Side-chain swaps in a nanobody against Paenibacillus YokJ

The surface of YokJ covered by this nanobody was built from helices, strands and loops. It combined leucines, valines and a proline with serine, threonine, lysine and several glutamates. All structures and binding effects described here were computed, and none was measured.

Target sequence: MNIGELVKTLKRRSDCILFEPSSLPKLTDKIDIPQELIEFYRLCGGGTLFVDSARPIEILKPSEVLPANLVILGEEAYEELLLNEENDISMKWYVVAQYDETEYVTIDFDQDRCGRCYDSFHETHAVAGSCEIIALTFLEFLSNLLETTTKTSDSLYWLRDFVRIGDAYEYDS

Starting nanobody: QLQLVESGGGLVQAGGSMRLSCAASRNIDYSIVGWHRQAPGKQRELVAKIFWGDTDYADSVKGRFTISRDNTKNTVYLQMNSLKVEDTAVYYCAAGFTLSSKRYWGQGTQVTVSS

Residues were numbered sequentially along each chain, without an antibody numbering scheme. In the starting model, all three binding loops met YokJ: CDR1 through R26 and Y30, CDR2 through F51 and W52, and CDR3 through F97, T98 and L99. Each trial altered the working design, the best nanobody up to that point.

In trial 1, D54→Y in the binder greatly weakened predicted binding. This CDR2 aspartate had only grazed target S23 and K26, and the variant could not be placed reliably. Losing a negative charge near the lysine, or adding a bulky ring, may have been responsible.

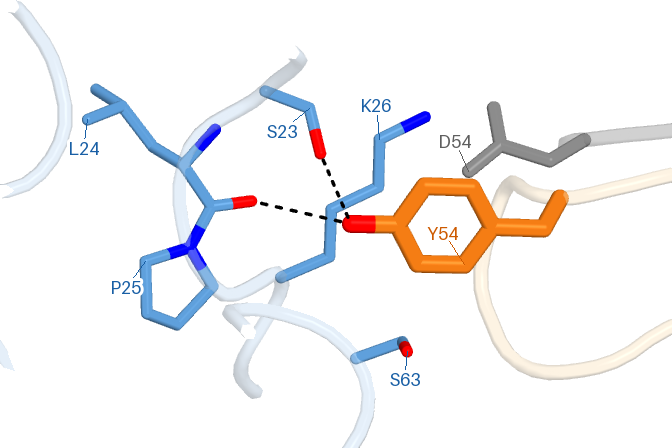
D54→Y near target S23, K26 and S63, with the old side chain gray, the new one orange and target residues blue. In every panel, a dashed line is a polar contact in that particular model; the description keeps to bonds found in a majority of the models.

In trial 2, the F51→N variant had a lower predicted affinity than the working design. The CDR2 phenylalanine had rested against target S63. No dependable binding position emerged with asparagine, suggesting that a small amide could not replace the broad ring.

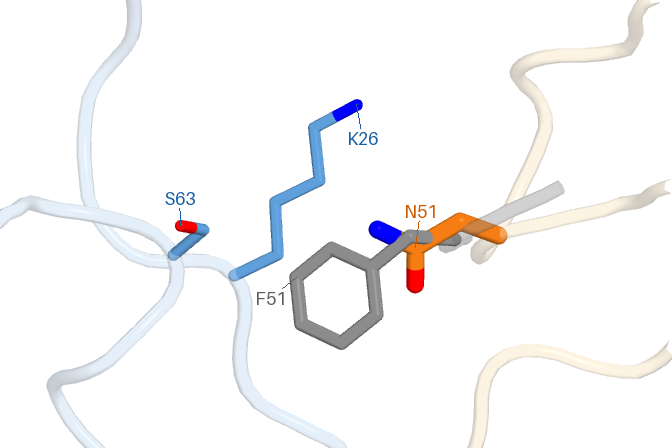
F51→N beside target K26 and S63.

In trial 3, N27→R + W52→D was very harmful to modelled binding. In CDR1, N27 had just brushed target E79, whereas W52 in CDR2 had lain across target K26, L27 and T28. Loss of the large indole seemed the likelier cause, but the variant's placement was uncertain and the swaps were not tested separately.

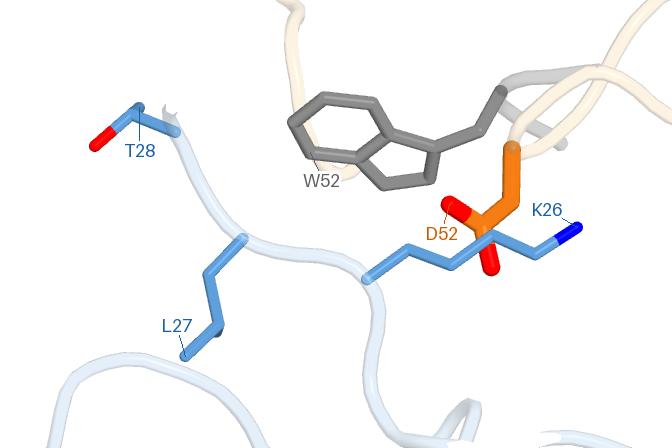
W52→D beside target K26, L27 and T28.

With R26→L in trial 4, the complex was expected to form more readily. The CDR1 arginine had leaned on target E79, while leucine met E75, E76 and E79. Although glutamates end in a charge, their methylene groups offer nonpolar surface, which probably suited leucine. Elsewhere, the backbone of binder N27 gained a hydrogen bond to target E79, binder Y30 reached target L27, and binder D54 formed a salt bridge with target K26. This variant became the working design.

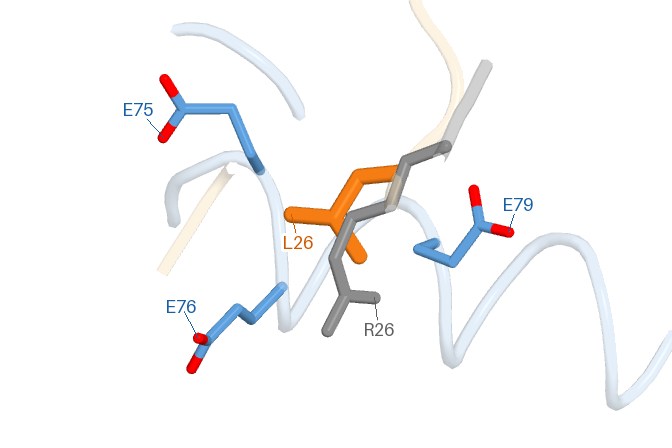
R26→L beside target E75, E76 and E79.

In trial 5, T98→I weakened computed binding. Both residues sat against target S63 and E64 from CDR3, but only threonine made a hydrogen bond to the backbone of S63. Isoleucine is similarly branched and lacks the hydroxyl, so the missing bond was the likely cost.

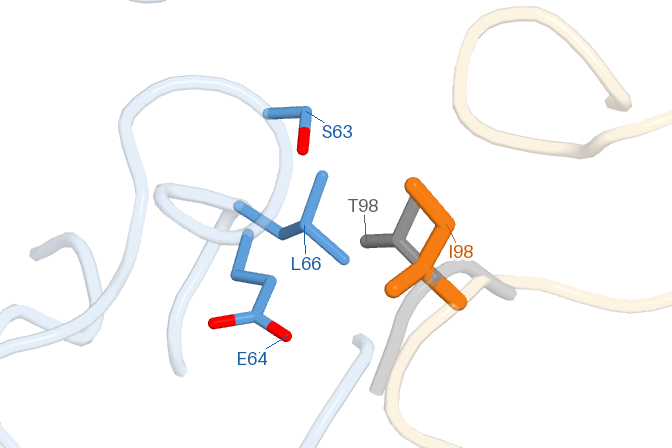
T98→I beside target S63, E64 and L66.

In trial 6, the predicted affinity of the F97→L variant was higher than that of the working design. The CDR3 phenylalanine had touched target L70 and E75, whereas leucine settled against L66 and L70. A better fit among these nonpolar side chains may have outweighed two losses: the salt bridge from binder D54 to target K26 and a hydrogen bond from binder Y104 to target E75. The swap was carried forward.

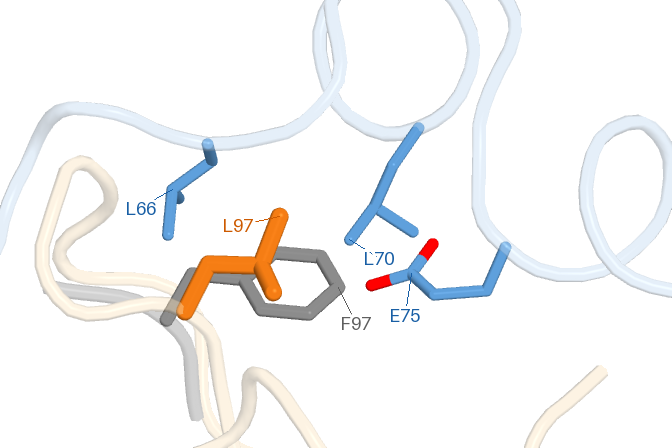
F97→L beside target L66, L70 and E75.

In trial 7, L26→T + W52→N did great harm to predicted binding. Binder L26 had covered target E75, E76 and E79, and binder W52 had covered target K26 through T28. The variant had no trustworthy placement. Smaller, polar side chains presumably gave up packing at both sites, though neither swap could be blamed alone.

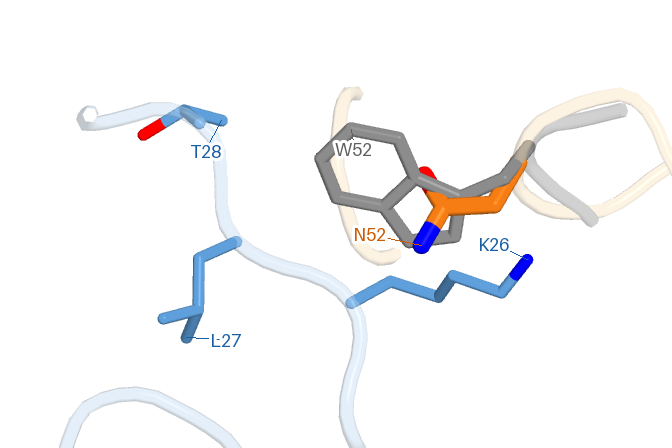
W52→N near target K26, L27 and T28, with the variant laid onto the earlier design's pose.

With Y30→W in trial 8, the complex was expected to form far less readily. This CDR1 tyrosine had nestled among target L27, T28, L66, P67 and L70, making hydrogen bonds to both the backbone and side chain of T28. Tryptophan left the binding position unresolved, perhaps because it is larger and has no hydroxyl.

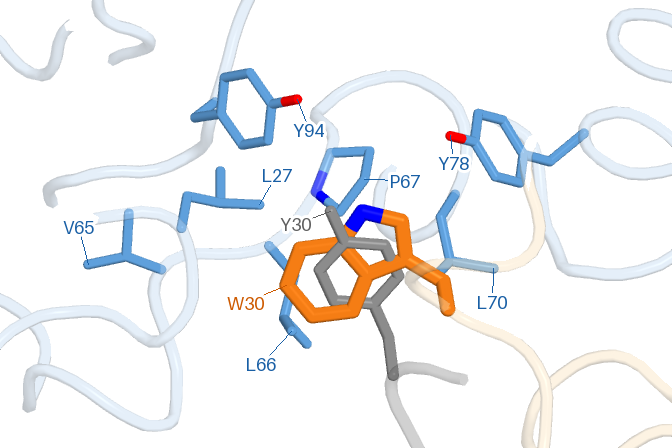
Y30→W among target L27, L66, P67, L70 and Y78.

In trial 9, Y30→V sharply weakened modelled binding. No reliable complex emerged, and valine was probably too short to span the tyrosine's site. Taken with the tryptophan result, this suggested that hydrophobicity alone was insufficient and that the site favored tyrosine's shape, its hydroxyl or both.

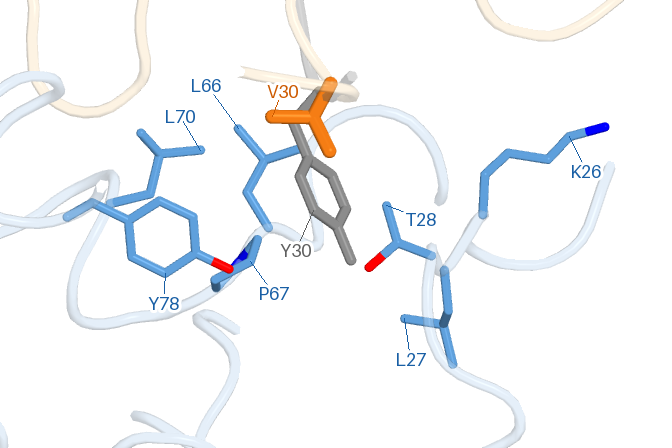
Y30→V near target L27, T28, L66, P67 and L70, with the variant superimposed on the earlier design's pose.

In trial 10, the Y104→R variant had about the same computed affinity as the working design. The binder's CDR3 tyrosine had only skimmed target E75, and arginine made no lasting target contact. An opposite charge nearby was evidently no guarantee of a salt bridge, and the swap was not kept.

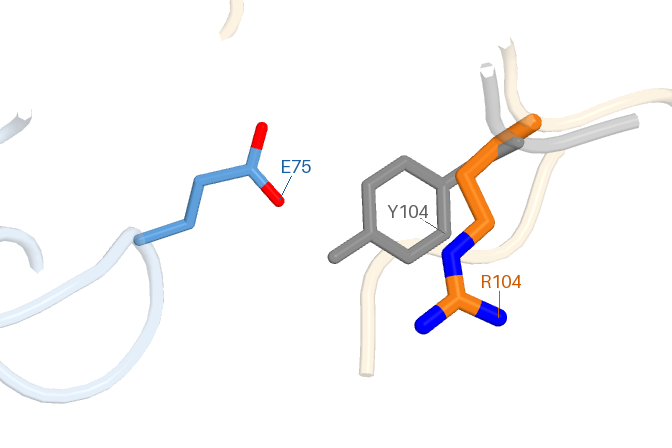
Binder Y104→R near target E75.

In trial 11, F51→Q + W52→Q was strongly detrimental to predicted binding. Binder Q51 traded packing against target S63 for a hydrogen bond to its backbone. Binder Q52 touched target K26 and bonded to its backbone, but no longer covered L27 or T28. Binder D54 regained its salt bridge, while binder T98 lost its packing against target S63. The new polar contacts apparently could not compensate for two aromatic faces.

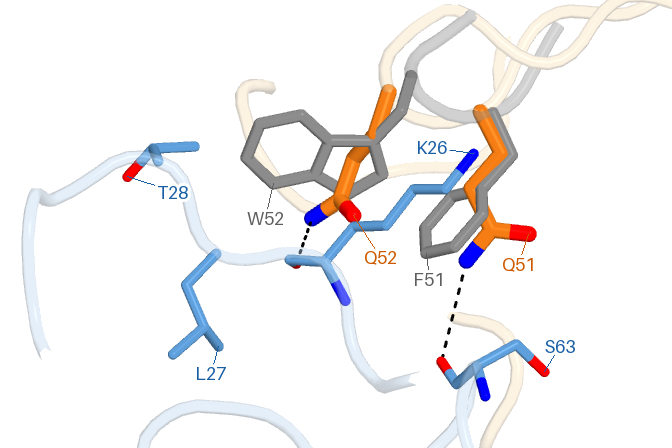
F51→Q + W52→Q beside target K26, L27, T28 and S63.

With D29→Q + L99→H in trial 12, the complex was predicted to form much less readily. D29 in CDR1 had rested on target T28, and L99 in CDR3 had fitted among target L60, E64, L66 and V71. Polar histidine plausibly suited that largely nonpolar patch poorly, but the paired swaps and an uncertain placement left the cause open.

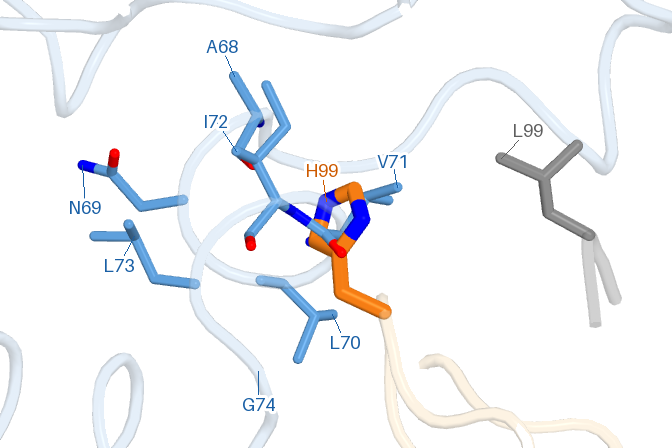
L99→H near target L70, V71 and I72, with the variant laid onto the earlier design's pose.

In trial 13, S31→Y + R103→T strengthened predicted binding. In CDR1, serine had made no persistent target contact, and tyrosine lightly touched target L70 and E75. Position 103 in CDR3 had no stable target partner before or after. Elsewhere, binder D54 bridged to target K26, binder T98 gained packing against target E64, and binder Y104 made a hydrogen bond to target E75. The benefit may therefore have been indirect, and it could not be assigned to either swap. Both entered the working design.

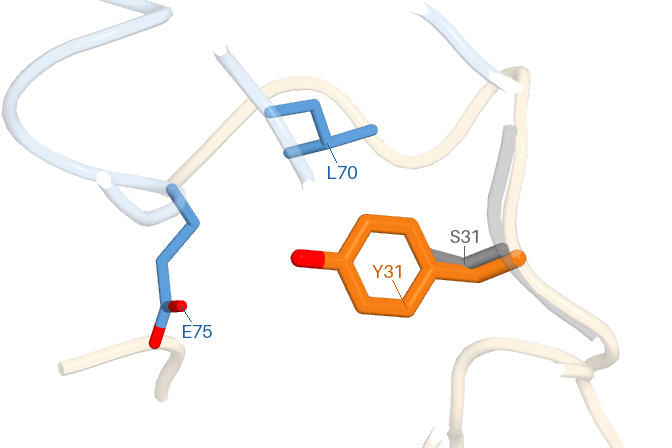
S31→Y beside target L70 and E75.

In trial 14, the modelled affinity of the L99→D variant fell far below that of the working design. Leucine had contacted target L60, E64, L66 and V71, whereas aspartate held no consistent contact. Burying a carboxylate among nonpolar groups is costly, and target E64 may also have repelled it.

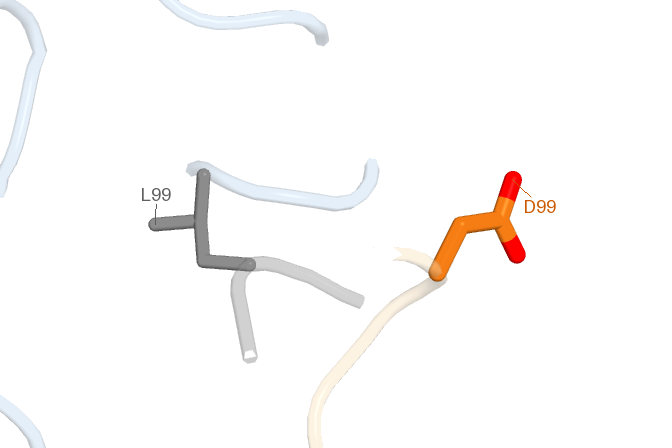
L99→D, with the old binder laid onto the new pose and no target residue close enough to draw.

In trial 15, Y31→G + Y104→K was very harmful to computed binding. Binder Y31 had brushed target L70 and E75, and binder Y104 had formed a hydrogen bond to E75. The variant could not be positioned with confidence. Lost contacts or a loop loosened by glycine might have contributed, but the two swaps were not separated.

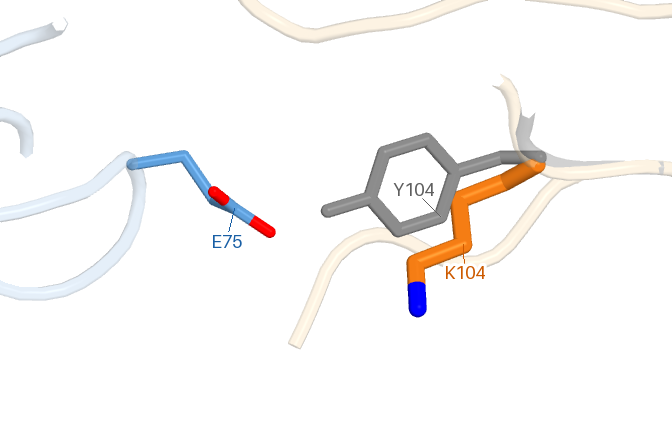
Binder Y104→K near target E75, with the variant superimposed on the earlier design's pose.

The best design of the series was that of trial 13, carrying R26→L + S31→Y + F97→L + R103→T. Its predicted binding ranked far above that of the start, and its interface was modelled with confidence.

Final nanobody: QLQLVESGGGLVQAGGSMRLSCAASLNIDYYIVGWHRQAPGKQRELVAKIFWGDTDYADSVKGRFTISRDNTKNTVYLQMNSLKVEDTAVYYCAAGLTLSSKTYWGQGTQVTVSS

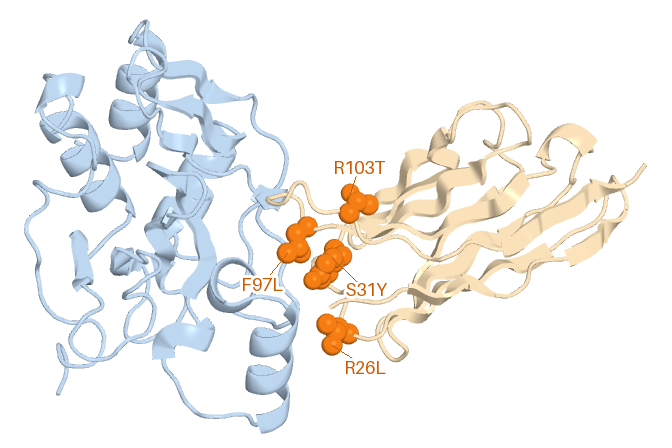
The whole final complex, with the target pale blue, the binder pale orange and side chains that differ from the start as orange spheres.

The predictions favored a binder built around the target's nonpolar patch, with tyrosine at position 30 spanning target L27, T28, L66, P67 and L70, leucine at 97 against target L66 and L70, and leucine at 99 against target L60, L66 and V71. Around this center they favored aromatic binder residues at 51 and 52, threonine at 98 bonded to the backbone of target S63, and aspartate at 54 paired with target K26. Beside the target's helical glutamates, they preferred leucine to arginine at binder position 26 and favored binder Y31 together with T103, while binder position 104 tolerated arginine before that pair was added. They disfavored a negative charge at 99, tryptophan or valine at 30, loss of the hydroxyl at 98, tyrosine at 54, and polar replacements for the CDR2 rings, even ones that made new hydrogen bonds.